Student: The target is a bacterial CMP/dCMP deaminase zinc-binding protein.

Target sequence: MQHTQLYKKAQALTNTRTLTPECVVGEVGCALQTDRGNMYVGTSIDAACGIGFCAEQSAIASMVAGGESRITAIVAVDSNGNIVPPCGRCREMIYQVNHDNIDTEVMLAEDRMIKLADLLPERWQAIR

Starting antibody Fv: VH: EVQLVESGGGLVQPGGSLRLSCAASGFTFKFPGMSWVRQAPGKGLEWVATIWKVGGEKYYLDSVKGRFTISRDSSKNTLYLQMNSLRAEDTAVYYCAPWPGKDSGYWGQGTLVTVSS VL: DIQMTQSPSSLSASVGDRVTITCKASQNIEKFLAWYQQKPGKAPKTLIYLASNLQTGVPSRFSGSGSGTDFTLTISSLQPEDFATYFCLQDYSNPETFGQGTKVEIK

The two are predicted to dock like this:
Amino acid sequence: MQHTQLYKKAQALTNTRTLTPECVVGEVGCALQTDRGNMYVGTSIDAACGIGFCAEQSAIASMVAGGESRITAIVAVDSNGNIVPPCGRCREMIYQVNHDNIDTEVMLAEDRMIKLADLLPERWQAIR
Amino acid sequence: EVQLVESGGGLVQPGGSLRLSCAASGFTFKFPGMSWVRQAPGKGLEWVATIWKVGGEKYYLDSVKGRFTISRDSSKNTLYLQMNSLRAEDTAVYYCAPWPGKDSGYWGQGTLVTVSS
Amino acid sequence: DIQMTQSPSSLSASVGDRVTITCKASQNIEKFLAWYQQKPGKAPKTLIYLASNLQTGVPSRFSGSGSGTDFTLTISSLQPEDFATYFCLQDYSNPETFGQGTKVEIK
Repeated sequence: MQHTQLYKKAQALTNTRTLTPECVVGEVGCALQTDRGNMYVGTSIDAACGIGFCAEQSAIASMVAGGESRITAIVAVDSNGNIVPPCGRCREMIYQVNHDNIDTEVMLAEDRMIKLADLLPERWQAIR
Repeated sequence: EVQLVESGGGLVQPGGSLRLSCAASGFTFKFPGMSWVRQAPGKGLEWVATIWKVGGEKYYLDSVKGRFTISRDSSKNTLYLQMNSLRAEDTAVYYCAPWPGKDSGYWGQGTLVTVSS
Repeated sequence: DIQMTQSPSSLSASVGDRVTITCKASQNIEKFLAWYQQKPGKAPKTLIYLASNLQTGVPSRFSGSGSGTDFTLTISSLQPEDFATYFCLQDYSNPETFGQGTKVEIK
């Protein structure tokens, strides 16, 4: 696993800019790698009326459009280069697109990867 | 404000060793990667080595691999380059610089390394 | 290794001129391209990162464009302080490689 390449691709997707007064993009960039070795990237959209989405959701959408769903590693980076942990919605989405993603390595810091299992304990899917 | 100051250069004989330091003030450890770049007298820029915070990964120019070691001391905000088995072609001004990104335009003023008998 | 070729190697221009410097990569480097300025006797400074993003404190007359293999640095109206040598750098893959440099001189 090339942690540096994942980070660099996520950072390349940051470029904070205002598209309209109610829509800011590029505050966070995300990169993920699939079990086939492909990388997909995305940027954040912060929009009024609750219709924005995280960089992770953007990267996952690109991956799904590419016909894949098994994520081996993922990182999100803000425009200052800081690694940003995924929000709860993004943790849930990673799991829902493929349940084997419970083993996805999520980069939380420069030297800290953790499995999605530890970030999404007590999943509601297990109850049903 | 980030300020970078290189030190440790000097005159050394072929086969000798030097340890370069790059001291940072401010938040150098916000930079995801730090590099050494050298410039021989009257020549262009040549990348030498990079150390990444992520994974602690280190990369070297082939001609220095096995002779030079890049390292970082987070507690001292200091980047190092240990140079062993120095050759005449290593003569250059050595700069430290962050990997290019937002607010990472800072370069030090360099430290001269001269390798000659 | 990725080879970076700058054009031209030098140019002469007058204050107020529009100056264009190109950098060509031997293979696709996406947008992982930076531009540096170095004045005589001084350390380099970063002008542009990720092909087109202007570094903090760099005047808006500087701009970068391109992706893939062909990249351009443009100075829209050359100023006296812009006479310097300009370098591109690819950081797409290791080893990182600089172009040979372009010297911009007063005509």

Every structure and change in binding discussed here is a computational prediction, not an observation.

Numbering each chain sequentially, what happens with heavy-chain Y59L plus light-chain E30R and Y92E?

Tutor: Heavy-chain Y59 hydrogen-bonds to target Q2. Light-chain E30 forms a salt bridge with target K9, and Y92 grazes target Q5 and K8. The step is predicted to be strongly deleterious. No reliable pose emerges, though arginine facing K9 plausibly turns attraction into repulsion.

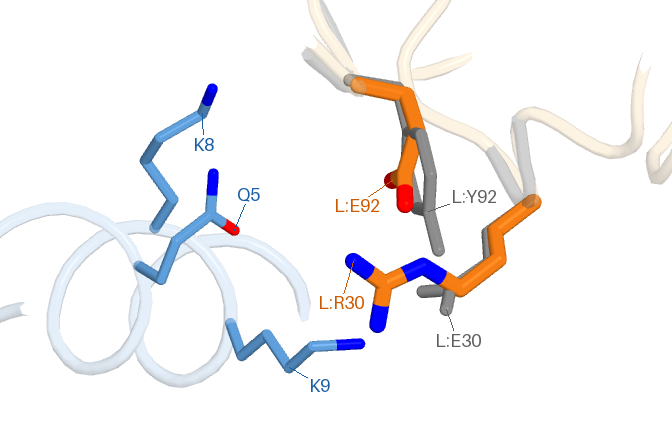
Light-chain E30R and Y92E overlaid on the parent pose near target Q5, K8 and K9, with old side chains gray, new ones orange and target residues blue. Only one of the repeated predictions is pictured each time, with dashes for its possible hydrogen bonds; the description keeps to bonds found in a majority of the models.

Student: What about heavy-chain E57Y and K102I?

Tutor: E57, in CDR-H2, hydrogen-bonds to target T4 and the backbone of H3 and T4, while K102 brushes target S79 and N80. The prediction is strongly deleterious, with no dependable pose. A carboxylate suits exposed backbone NH groups at the start of a helix, a role tyrosine probably cannot fill.

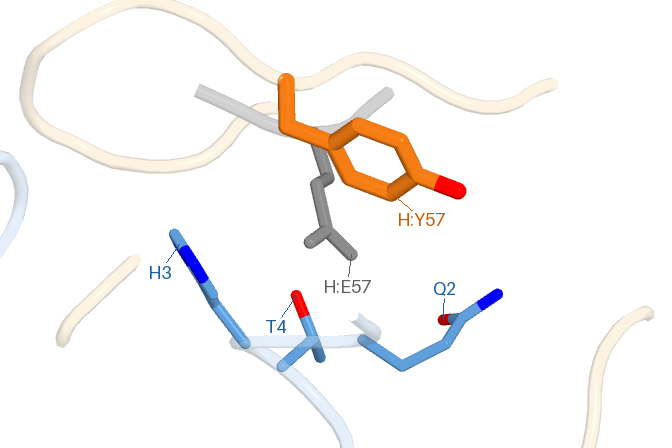
Heavy-chain E57Y overlaid on the parent pose near target Q2, H3 and T4.

Student: And heavy-chain V54I and E57R with light-chain F32Y?

Tutor: Besides E57's hydrogen bonds, this involves V54, which rests against target H3, Y7, M107 and E110, and F32, which covers target K8 and A12. It is predicted to be strongly deleterious. The pose is too uncertain to read, but reversing E57's charge is one suspect.

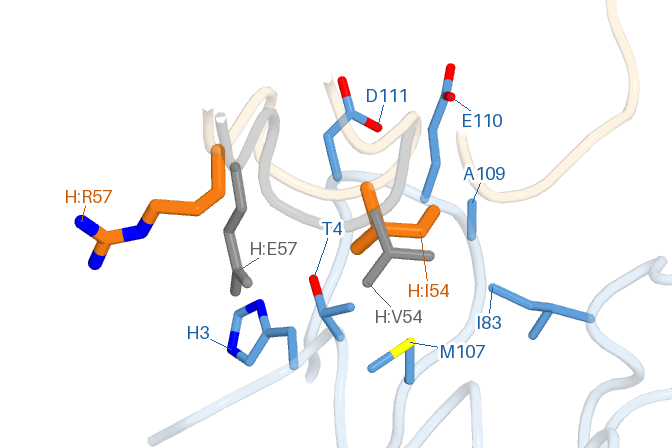
Heavy-chain V54I and E57R overlaid on the parent pose near target H3, T4, M107 and E110.

Student: How do heavy-chain Y59S and K102F fare with light-chain N53K?

Tutor: Y59 bonds to target Q2, K102 skims S79 and N80, and N53 skims N15. The combination is predicted to be neutral, so the starting design remains the parent sequence. S59 loses contact and F102 grazes target Q11. Light-chain K53 meets target N15 and bonds to T14's backbone, while heavy-chain G101's backbone bonds to Q11. Gains and losses may cancel.

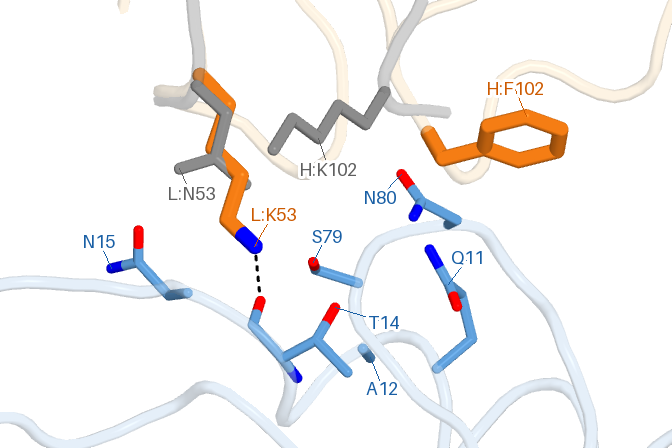
Light-chain N53K and heavy-chain K102F near target Q11, T14, N15, S79 and N80.

Student: What follows from heavy-chain G55F and G101T?

Tutor: G55 makes a backbone-to-backbone hydrogen bond with target E110, and G101 has no stable contact. This step is predicted to be beneficial and becomes the parent sequence. F55 keeps that bond and lies against target H3, E110, D111, R112 and M113, while T101 just reaches Q11. Heavy-chain E57 gains a bond to H3, though V54 leaves E110. The ring probably helps by burying surface that glycine leaves open, although the substitutions are not separated.

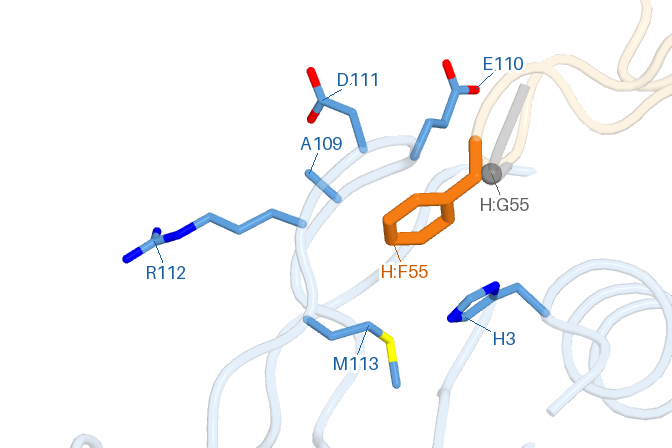
Heavy-chain G55F beside target H3 and E110 through M113.

Student: What about heavy-chain P32M with light-chain Y92L and N94D?

Tutor: P32 sits against target Y7, Y92's backbone bonds to target Q5, and N94 has no steady partner. The predicted effect is beneficial, and all three enter the parent sequence. M32 stays on Y7, L92 adds a backbone bond to K8, and D94 remains out of contact. Heavy-chain W52 gains target Y7 and Y59 gains T4, while K53 loses its salt bridge to E110. A closer fit against the target helix may explain the gain.

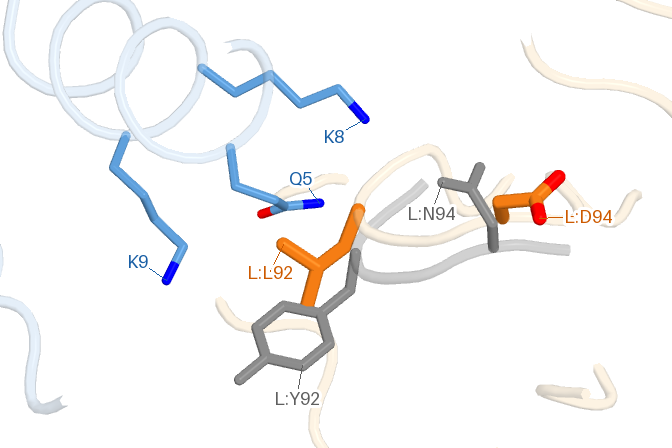
Light-chain Y92L and N94D near target Q5, K8 and K9.

Student: And heavy-chain V54I and Y59G with light-chain E96W?

Tutor: V54 now touches target H3, Y7 and M107, Y59 touches Q2 and T4, and E96 has no lasting contact. These are predicted to be beneficial together and join the parent sequence. I54 adds target T4 and E110, G59 makes no contact, W96 grazes K8, and heavy-chain W52 leaves Y7. Isoleucine's extra carbon may fill the site better, suggesting that step three's trouble lies in its other substitutions.

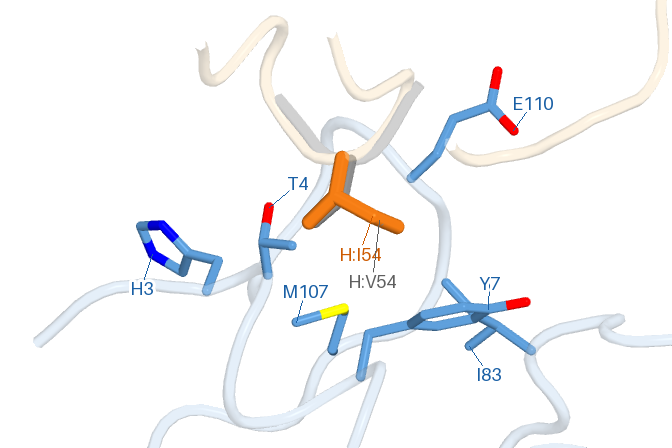
Heavy-chain V54I among target H3, T4, Y7, I83, M107 and E110.

Student: What do heavy-chain W52T and light-chain N53H do?

Tutor: W52 lies over target T4 and K8, and N53 brushes target N15. The pair is predicted to be deleterious. T52 retains only T4, while the histidine still just brushes N15. Heavy-chain W99 gains T4 but loses Q11, and light-chain L92 loses its K8 bond. Threonine is probably too small to cover the lysine's aliphatic stem.

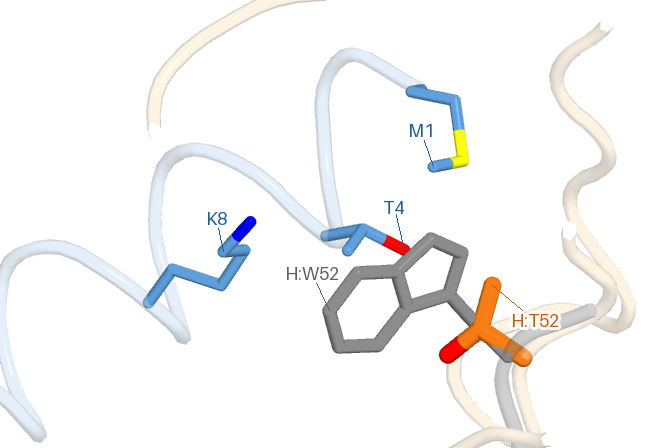
Heavy-chain W52T near target M1, T4 and K8.

Student: How about heavy-chain E57S with light-chain F32Y and L92Y?

Tutor: E57 bonds to target H3 and T4, F32 covers K8, K9 and A12, and L92's backbone bonds to Q5 and K8. Here the prediction is deleterious. S57 and Y92 keep only glancing contacts, and Y32 holds K8 alone. Serine likely lacks the reach and charge for glutamate's bonds, and tyrosine's hydroxyl may fit poorly near A12.

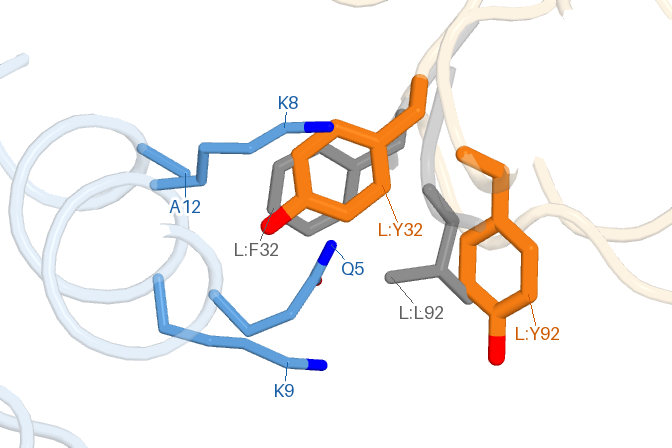
Light-chain F32Y and L92Y near target Q5, K8, K9 and A12.

Student: What happens with heavy-chain M32G, F55E and W99Y?

Tutor: M32 contacts target Y7, F55 spans H3 and E110 through M113, and W99, in CDR-H3, covers Y7, K8 and Q11. A strongly deleterious effect is predicted. G32 hardly reaches Y7, Y99 keeps only K8, and E55 bonds to H3 but loses the rest, perhaps repelled by target E110 and D111. New heavy-chain contacts, from F31 to target G81 and N82 and a K53 salt bridge to E110, apparently cannot compensate.

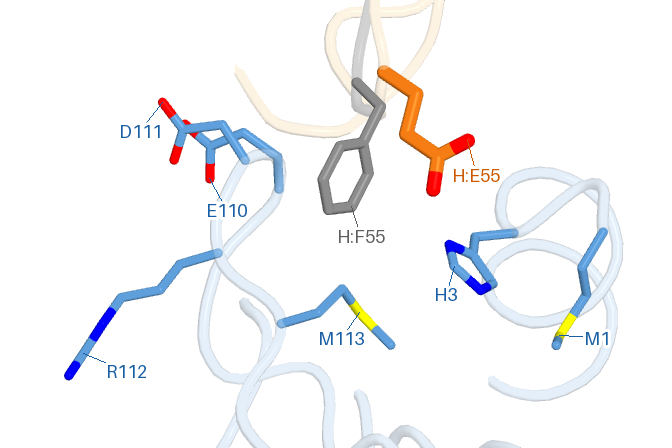
Heavy-chain F55E near target H3 and E110 through M113.

Student: And heavy-chain K53R and E57Q with light-chain F32W?

Tutor: K53 leans on target E110, E57 bonds to H3 and T4, and F32 covers K8, K9 and A12. This set is predicted to be deleterious. R53 forms a salt bridge with E110, but Q57 bonds only to T4, W32 loses K9, and light-chain L92 loses its K8 bond. Glutamine is nearly glutamate's size, which hints that charge matters at heavy-chain 57.

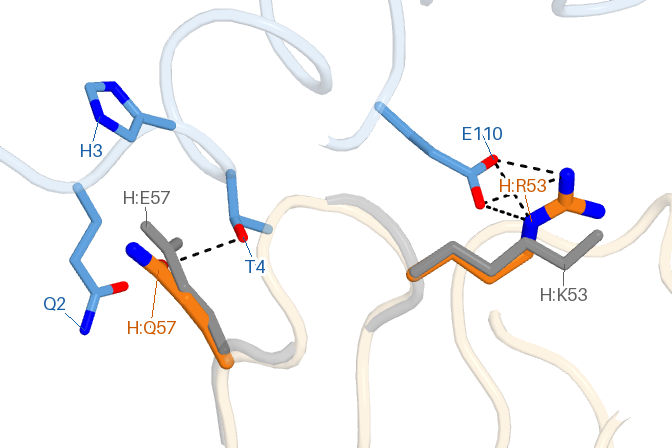
Heavy-chain E57Q and K53R near target Q2, H3, T4 and E110.

Student: What about heavy-chain E57S and W99Y with light-chain F32D?

Tutor: E57 holds target H3 and T4, while W99 and F32 together cover Y7, K8, K9, Q11 and A12. The step is predicted to be strongly deleterious. S57 grazes target M1 and T4, Y99 keeps only K8, and D32 scarcely meets K8 and K9. Despite its complementary charge, aspartate seems a poor replacement for a ring against these lysines.

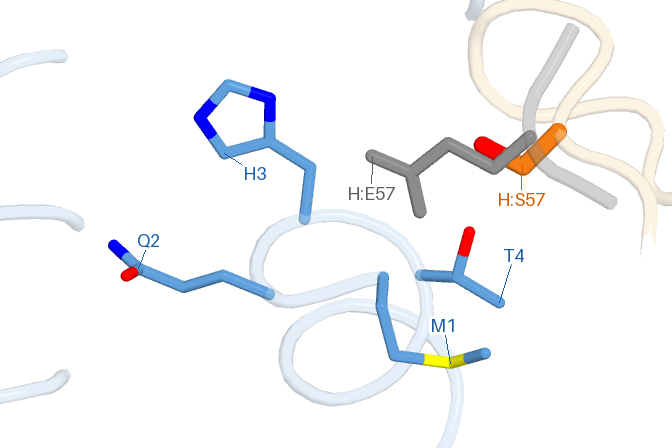
Heavy-chain E57S near target M1, Q2, H3 and T4.

Student: How do heavy-chain W52I and K53R fare with light-chain E30L?

Tutor: W52 covers target T4 and K8, K53 touches E110, and E30 pairs with K9. Together they are predicted to be strongly deleterious. I52 contacts target M1 and T4 but misses K8, and L30 trades the salt bridge for contact with A12. R53 again pairs with E110, but that probably cannot offset the weaker hold on both target lysines.

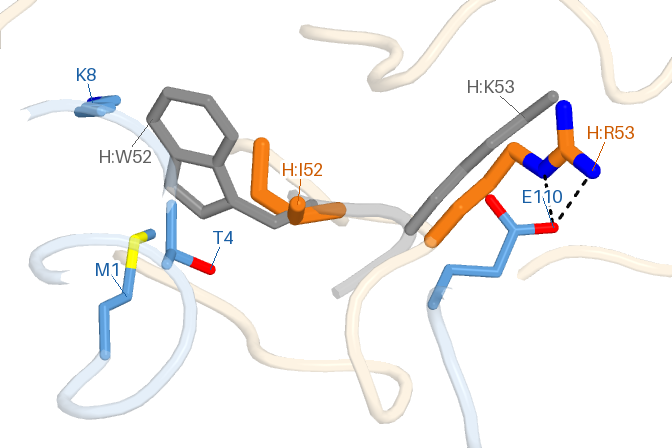
Heavy-chain W52I and K53R near target M1, T4, K8 and E110.

Student: And heavy-chain M32G, K53S and F55G?

Tutor: M32 rests on target Y7, K53 on E110, and F55 on H3 and E110 through M113. Shrinking all three is predicted to be strongly deleterious. G32 and S53 barely reach their partners, and G55 keeps only the backbone bond to E110. That bond appears insufficient without side-chain packing around it.

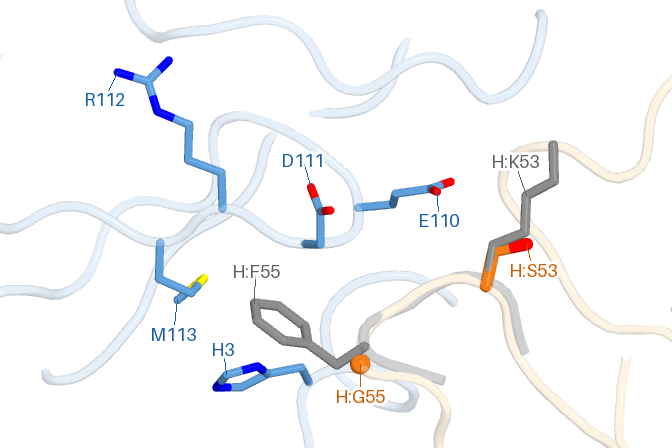
Heavy-chain F55G and K53S near target H3 and E110 through M113.

Student: What do heavy-chain F55I and T101R do with light-chain F32L?

Tutor: F55 spans target H3 and E110 through M113, T101 now rests on Q11, and F32 covers K8, K9 and A12. The predicted result is deleterious. R101 adds a hydrogen bond to Q11, but I55 keeps only M113 and the E110 backbone bond, and L32 merely skims K8 and A12. Both sites seem to favor a flat ring over a branched aliphatic group.

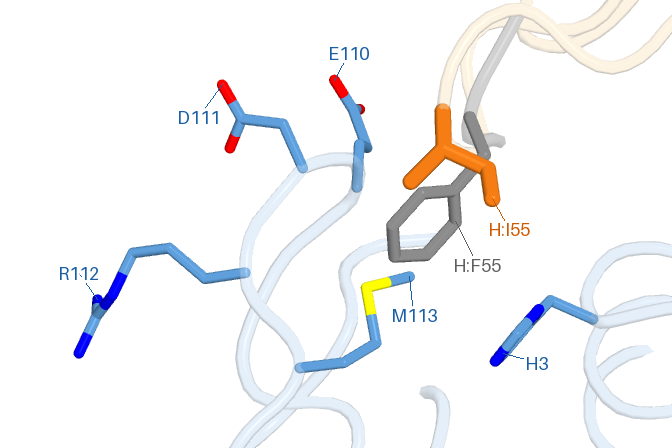
Heavy-chain F55I near target H3 and E110 through M113.

Student: Which design is best overall, and what does this target want?

Tutor: The parent sequence from step seven, with a confidently modelled interface and far better predicted binding than the start. It carries heavy-chain P32M, V54I, G55F, Y59G and G101T, and light-chain Y92L, N94D and E96W.

Final sequence: VH: EVQLVESGGGLVQPGGSLRLSCAASGFTFKFMGMSWVRQAPGKGLEWVATIWKIFGEKGYLDSVKGRFTISRDSSKNTLYLQMNSLRAEDTAVYYCAPWPTKDSGYWGQGTLVTVSS VL: DIQMTQSPSSLSASVGDRVTITCKASQNIEKFLAWYQQKPGKAPKTLIYLASNLQTGVPSRFSGSGSGTDFTLTISSLQPEDFATYFCLQDLSDPWTFGQGTKVEIK

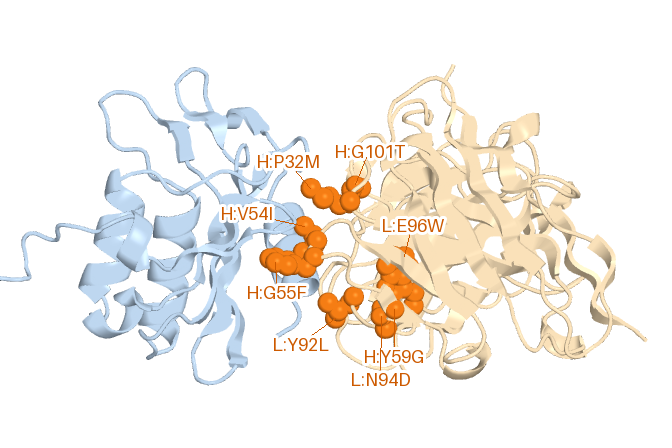
The whole final complex, with the target pale blue, the binder pale orange and side chains that differ from the start as orange spheres.

The predictions favor broad packing along the target's N-terminal helix: tryptophans at heavy-chain 52 and 99 and phenylalanine at light-chain 32 around target K8, with heavy-chain M32 on Y7. Beside it, they favor isoleucine at heavy-chain 54 against target H3, Y7 and M107, and phenylalanine at 55 over E110 through M113. Two glutamates supply polar anchors, heavy-chain E57 at target H3 and T4 and light-chain E30 at K9, supported by backbone bonds from light-chain 91 and 92. Heavy-chain Y59 appears dispensable.

Because the substitutions come in groups, each preference is an inference. Still, the predictions argue against shrinking those rings, neutralizing or reversing either glutamate, placing an acid at heavy-chain 55, or giving up packing for one extra salt bridge or hydrogen bond.